A serine at the start of a helix, small and polar among hydrophobic neighbors, marks the binding site on this target, a protein of petrobactin-like siderophore synthesis (or one domain of it). The binder is a nanobody. All structures and binding outcomes here are computed predictions, not measurements.

Target sequence: MTEEKAITLLYDILEKHLNLPAIDAFHKEARLNEDLCMDSVMILQLILHLEVDYGIEVPDDELAPNDFYTVSSLAQFISSVTKQSSIGDML

Starting nanobody: QVQLVESGGGVVQPGRSLRLSCAASGFTSRRVIMGWYRQAPGKQRELVASILIIIDLINYADSVKGRFTISRDNSKNTMYLQMNSLKPEDTAVYYCAKWGEEGTTLEIDYWGQGTQVTVSS

Here is the predicted structure of the unmutated complex.
Amino acid sequence: MTEEKAITLLYDILEKHLNLPAIDAFHKEARLNEDLCMDSVMILQLILHLEVDYGIEVPDDELAPNDFYTVSSLAQFISSVTKQSSIGDML
Amino acid sequence: QVQLVESGGGVVQPGRSLRLSCAASGFTSRRVIMGWYRQAPGKQRELVASILIIIDLINYADSVKGRFTISRDNSKNTMYLQMNSLKPEDTAVYYCAKWGEEGTTLEIDYWGQGTQVTVSS
Repeated sequence: MTEEKAITLLYDILEKHLNLPAIDAFHKEARLNEDLCMDSVMILQLILHLEVDYGIEVPDDELAPNDFYTVSSLAQFISSVTKQSSIGDML
Repeated sequence: QVQLVESGGGVVQPGRSLRLSCAASGFTSRRVIMGWYRQAPGKQRELVASILIIIDLINYADSVKGRFTISRDNSKNTMYLQMNSLKPEDTAVYYCAKWGEEGTTLEIDYWGQGTQVTVSS
């Protein structure tokens, strides 16, 4: 999955599944906590939707604090883990 | 089976410190939030401090920021709340809580029985 597709996917999760009140502040440099006001519950919900709704499996040992800093850092992480699955490119 | 057991409560004078412990067992997932809640008589339970284990994201209530510190000992699966500069308004029953484990909902799944903290002269 490209980084641009990952950003679109993140927007869809935050808007449709989390009903994020600060969605109008969404952009690739937005900080998840400071700008989008995401708390720990929302971050866990985001990880759940990646796995359940989009089939993006994220091993615990690949999750790091810096991956959840901005929209861009999280999109780059998603792009990286989906490129390790050769089947994921067909979608 | 998940168990949360709080300890370390007591009666102390204002300005003193206490350290609460929450011994946790029955789960191994790091995709959990653990936290401390408190309930004063006649009031609703309120969040004091929490930690998202998988990424070490810590949150504090404004009323305790700078005075309380949440921490973990990974080797003992134990969470701590260091409470410094205690005030009479900190008087409450303190509960350990866990949520975000294997269930599909992210509601608080488990509570400890609570430990009393009383701050008075």

Numbering runs sequentially along each chain, not by an antibody scheme. The serine is target S40, and the site extends across a hydrophobic surface to the acidic E51 and D60. Each design mutates the running best nanobody, initially the starting one. Residues belong to the binder unless assigned to the target.

The first design, R30Y, replaces a CDR1 arginine that only grazes target D60. In this variant, the predicted interaction with the target is weakened. No reliable pose emerges, though losing a positive charge near an acidic residue is a plausible cause.

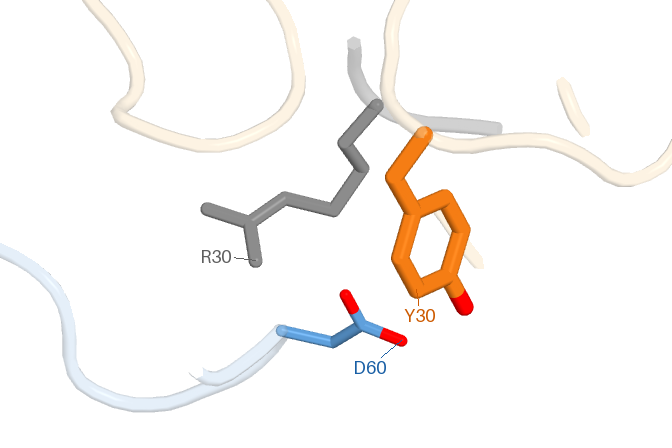
R30Y is shown beside target D60, with the old side chain gray, the new one orange and the target blue. Dashes in these pictures mark polar contacts in a single prediction; a bond that most other predictions lack is treated as absent in the text.

I55Y+L106W enlarges CDR2's I55, which rests on target P65 and F68, and CDR3's L106, which rests on target V41 and Q45. Applied to the running best, the pair strongly disfavors predicted binding. The complex cannot be modeled confidently, and either ring, or both, may be too bulky.

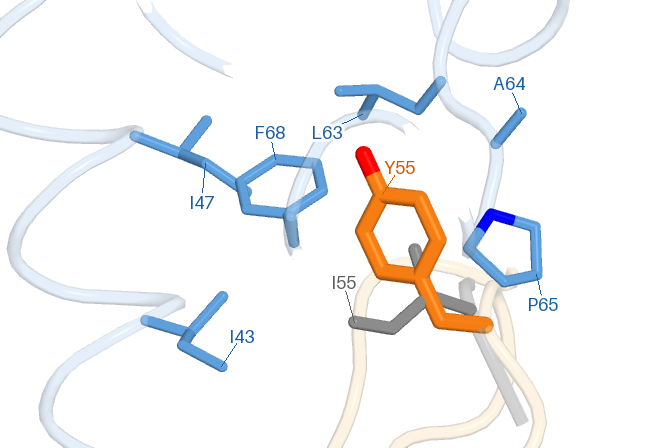
I55Y is laid onto the earlier pose near target I43, P65 and F68.

I55E puts a carboxylate where isoleucine meets target P65 and F68. Predicted affinity for the target worsens greatly. The pose is uncertain, but burying a charge against these nonpolar rings would probably be costly.

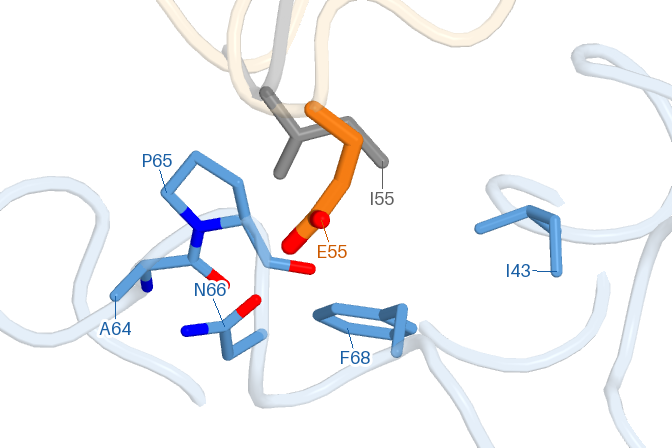
I55E is shown with target A64, P65 and F68.

L52S shortens a CDR2 leucine lying against target S40, I43 and L44. Modeling suggests that it greatly loosens binding versus the running best. No dependable pose results, and serine presumably cannot cover the same hydrophobic surface.

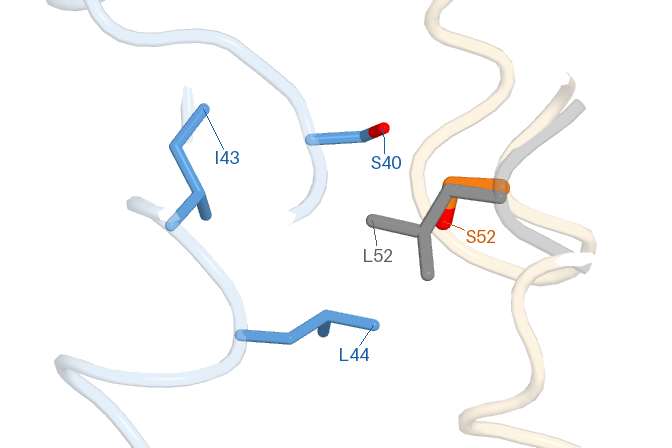
L52S is shown with target S40, I43 and L44.

L106V trims the side chain that touches target V41 and Q45. With L106V, the binder is expected to bind much more tightly, and this becomes the running best. Valine keeps both partners and adds target L44. Nearby, E101 gains target L48 and T104 gains target L48 and H49, although L52 leaves target S40. The compact side chain may help CDR3 settle along the helix in this design.

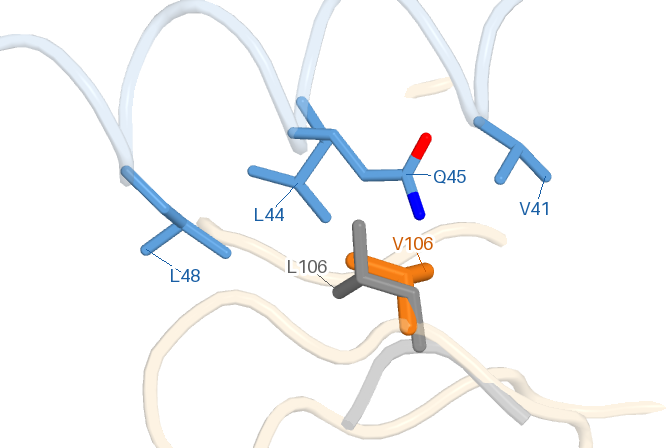
L106V is shown with target V41, L44, Q45 and L48.

V106Y places a ring where valine meets target V41, L44 and Q45. Following this mutation, the binder is predicted to bind less tightly. Tyrosine merely brushes target V41, while L57 and N59 lose hydrogen bonds to target S40. The ring apparently fits poorly enough to disturb CDR2 as well.

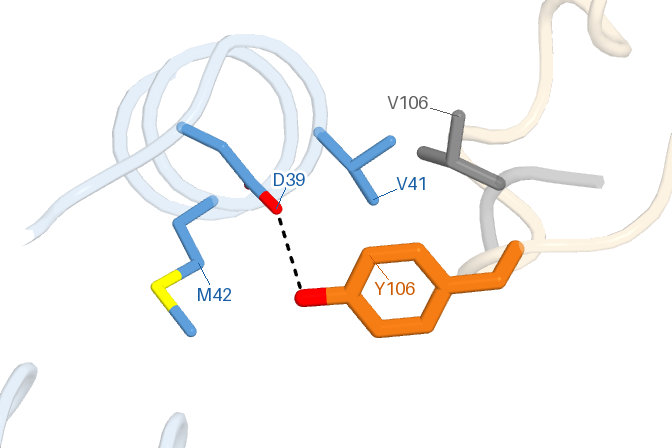
V106Y is shown near target D39, V41 and M42, with the old binder laid onto the new pose.

R31V replaces a CDR1 arginine that forms salt bridges with target E51 and D60 and a hydrogen bond to the backbone of target V58. In the R31V variant, the predicted interaction is greatly weakened. Valine only skims target L44 and D60. R30 gains a hydrogen bond to the backbone of target D60, seemingly a poor substitute for the charge pairing.

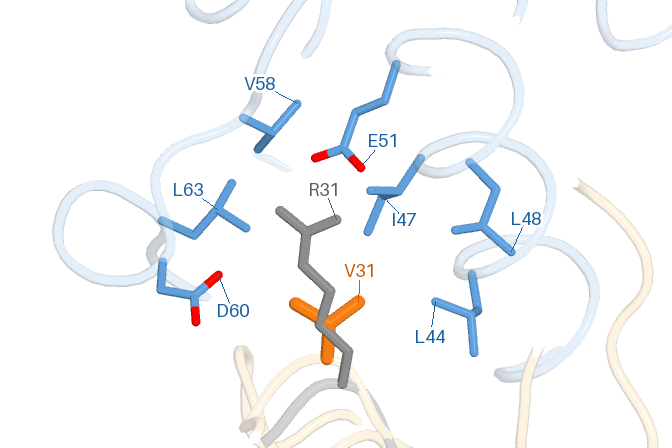
R31V is shown with target L44, E51, V58 and D60.

I33Y alters a CDR1 residue seated on target S40, V41 and L44. Applied to the running best, it strongly disfavors predicted binding. Without a trustworthy pose the cause is unclear, but tyrosine may lack room so close to the helix.

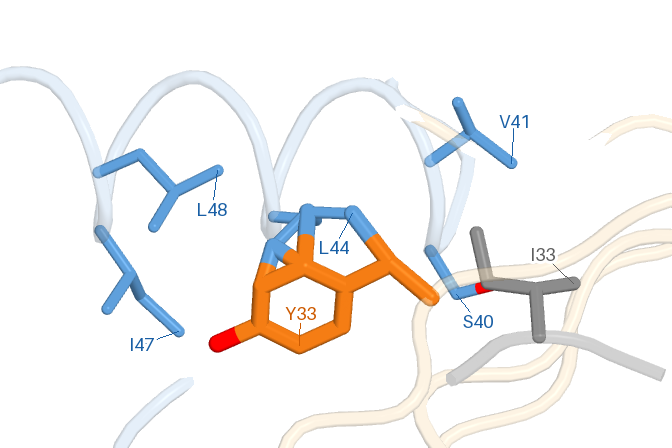
I33Y is shown with target S40, V41 and L44.

N59I+G103E changes CDR2's N59, which touches target D39 and hydrogen-bonds to the side chain and backbone of target S40, and CDR3's G103, which grazes target L48. Computed affinity falls sharply. I59 touches both partners but loses the hydrogen bonds, and E103 still only grazes its partner. L57 also loses its bond to target S40, and T104 its contact with target L48. The lost polar bonds are a likely cause, though neither mutation is tested alone.

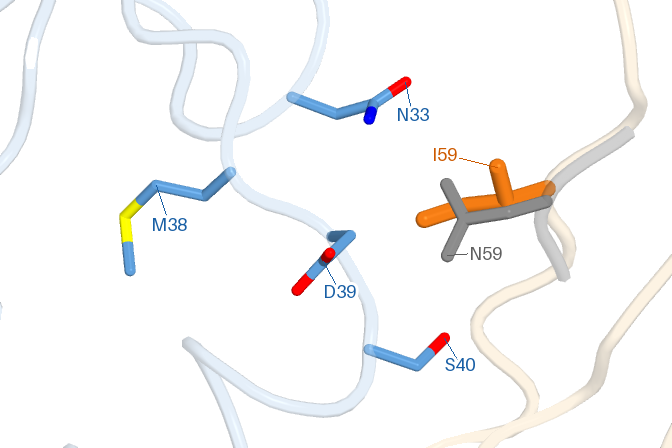
N59I is shown with target D39 and S40.

S50T+I55L alters CDR2, where S50 brushes target S40 and I55 now lies against target L63, A64, P65 and F68. The modeled complex suggests that the pair tightens binding, and it joins L106V in the running best. Both new residues keep the same partners, while R31 gains target L44. A subtle improvement in fit is possible, but the contacts do not show which mutation matters.

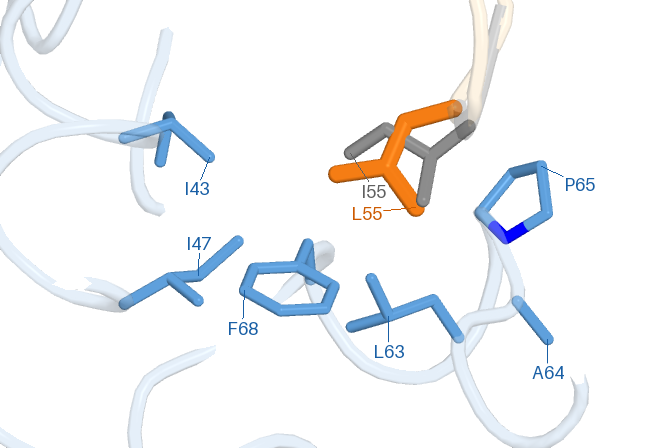
I55L is shown with target L63, A64, P65 and F68.

L52S is now made in this background, where the leucine touches target I43 and L44. With it, the binder is expected to bind much less tightly. Serine scarcely reaches target S40, and L55 trades target L63 and A64 for target I43. Despite new CDR1 contacts with target D60, leucine's bulk appears necessary to seat CDR2.

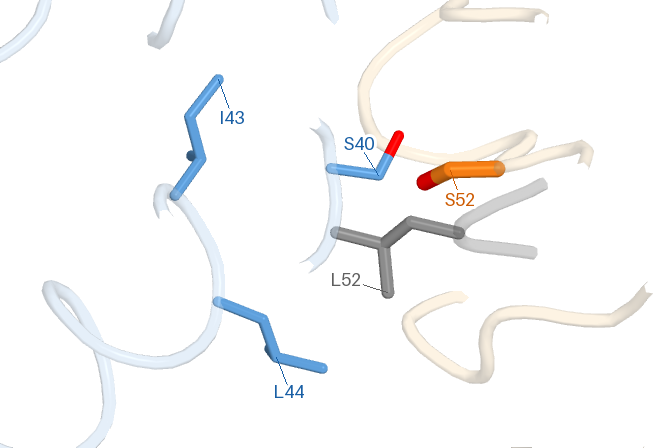
L52S is shown beside target S40, I43 and L44.

V106L returns leucine to the spot where valine touches target V41, L44 and Q45. Following V106L, the binder is predicted to bind about as tightly as the running best, which keeps valine. Leucine holds the same partners and adds target L48. Valine's earlier advantage therefore seems to depend on the surrounding sequence.

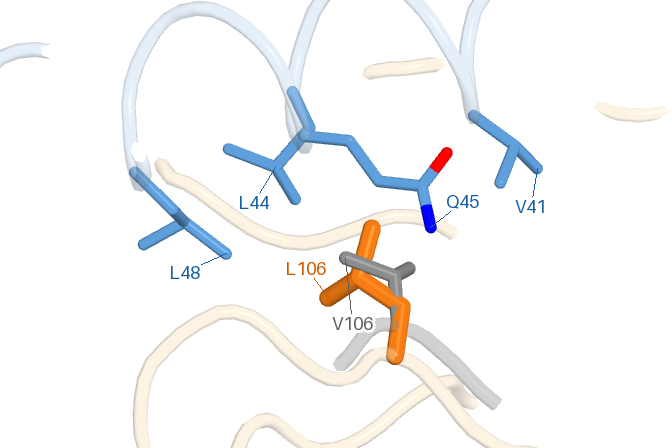
V106L is shown with target V41, L44, Q45 and L48.

T104Y+V106S changes T104, which lies on target L48, H49 and V52, and the valine on target V41, L44 and Q45. In this variant, the predicted interaction is greatly weakened. Y104 gains a backbone hydrogen bond to target Q45 but keeps only target L48 among its old partners, and S106 barely reaches target V41. Reduced coverage of the helix probably explains the result, with either mutation possibly responsible.

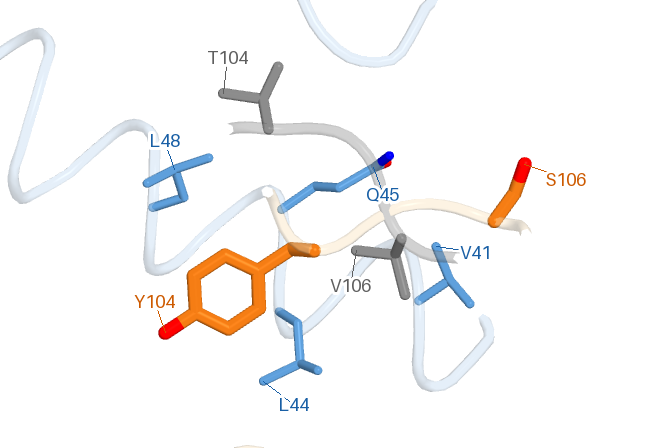
T104Y+V106S is shown near target V41, Q45 and L48, with the old binder laid onto the new pose.

L52K substitutes lysine for the leucine on target I43 and L44. Applied to the running best, it strongly disfavors predicted binding. No convincing pose is found. Together with L52S, this suggests that the position needs nonpolar character as well as size.

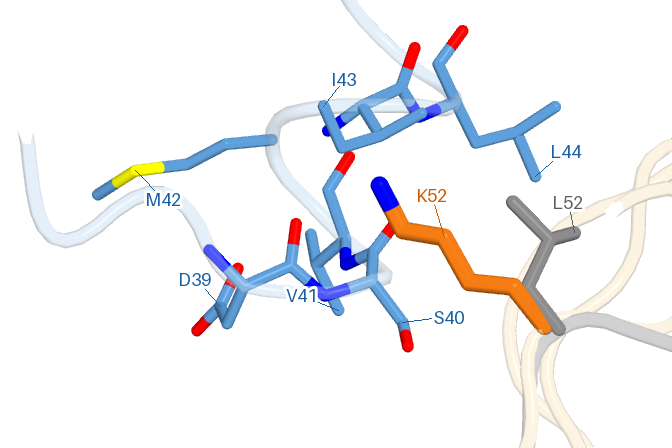
L52K is laid onto the earlier pose near target S40, I43 and L44.

L57W enlarges a CDR2 residue that touches target I43 and hydrogen-bonds through its backbone to target S40. Predicted affinity improves, and the mutation joins the running best. Tryptophan keeps those interactions, spreads over target L32, N33, S40 and F68, and hydrogen-bonds to the backbone of target M38. The backbone of L52 also gains a bond to target S40. Indole likely suits this spot because it combines a broad surface with a hydrogen-bond donor.

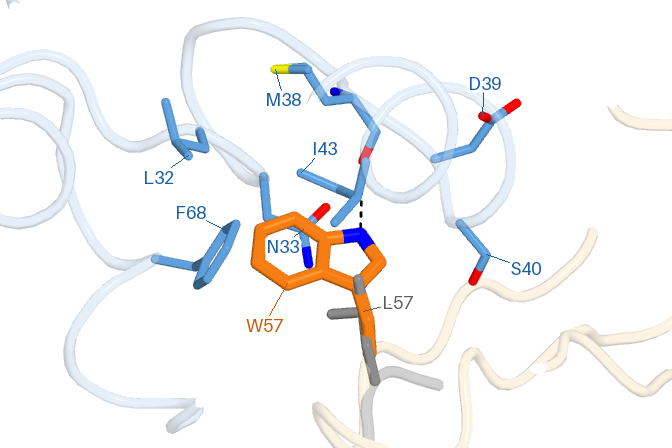
L57W is shown with target L32, N33, M38, S40, I43 and F68.

R31G+I54Y replaces the arginine that engages target L44, E51, V58 and D60, along with CDR2's I54, which touches target D60 and L63. The modeled complex suggests that the pair greatly loosens binding. G31 only brushes target L44. Y54 keeps its partners and bonds to the backbone of target D60, with which R30 now forms a salt bridge. Losing R31 is the likelier cause, given R31V, but the effect of I54Y is not isolated.

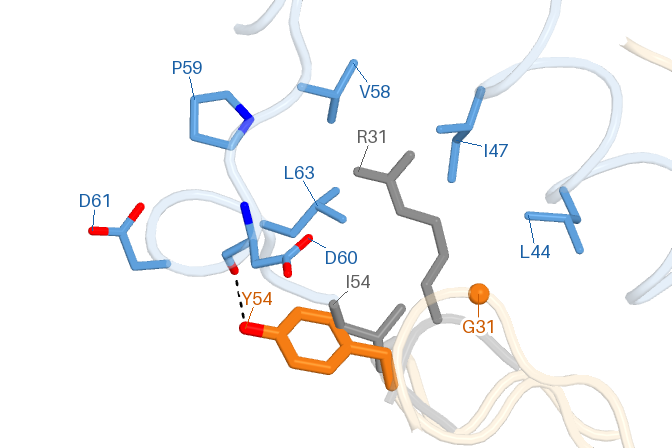
R31G+I54Y is shown with target L44, V58, D60 and L63.

R31M+W57L changes that same arginine and the tryptophan that reaches target L32, N33, M38 and F68. With both mutations, the binder is expected to bind much less tightly. M31 rests on target L44, I47 and L63 but forms no salt bridges. L57 retains only target I43 and the backbone bond to target S40. Both losses may contribute.

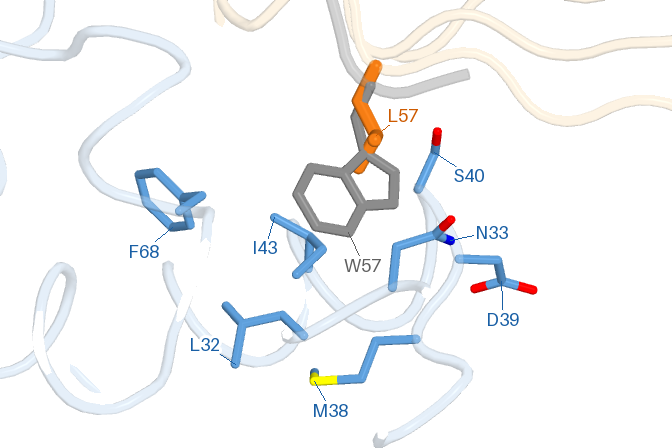
W57L is shown with target L32, N33, M38, S40, I43 and F68.

The best design overall carries S50T+I55L+L57W+L106V. Its interface is confidently modeled, and it is predicted to bind much more tightly than the starting nanobody.

Final sequence: QVQLVESGGGVVQPGRSLRLSCAASGFTSRRVIMGWYRQAPGKQRELVATILIILDWINYADSVKGRFTISRDNSKNTMYLQMNSLKPEDTAVYYCAKWGEEGTTVEIDYWGQGTQVTVSS

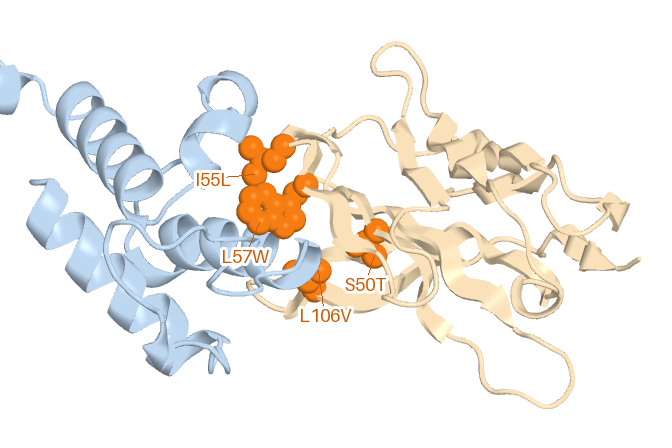
The final complex is shown with the target pale blue, the binder pale orange and the side chains of S50T+I55L+L57W+L106V as orange spheres.

The predictions favor a binder that covers this target's hydrophobic surface while satisfying its polar groups. Binder position 31 calls for arginine to pair with target E51 and D60. Asparagine at 59 and the CDR2 backbone supply hydrogen bonds to target S40, and tryptophan at 57 extends the interface toward target L32, N33 and M38. Elsewhere, moderate aliphatic side chains are favored: isoleucine at 33 and leucine at 52 against the helix, leucine at 55 (tested together with T50) on target P65 and F68, and valine at 106, where leucine can also serve in a suitable background.

The predictions argue against removing R30 or R31, placing serine or lysine at 52, putting a negative charge at 55, or introducing tyrosine at 33 or 106. Among the aromatic substitutions tried, only tryptophan at 57 appears in a design with better predicted binding.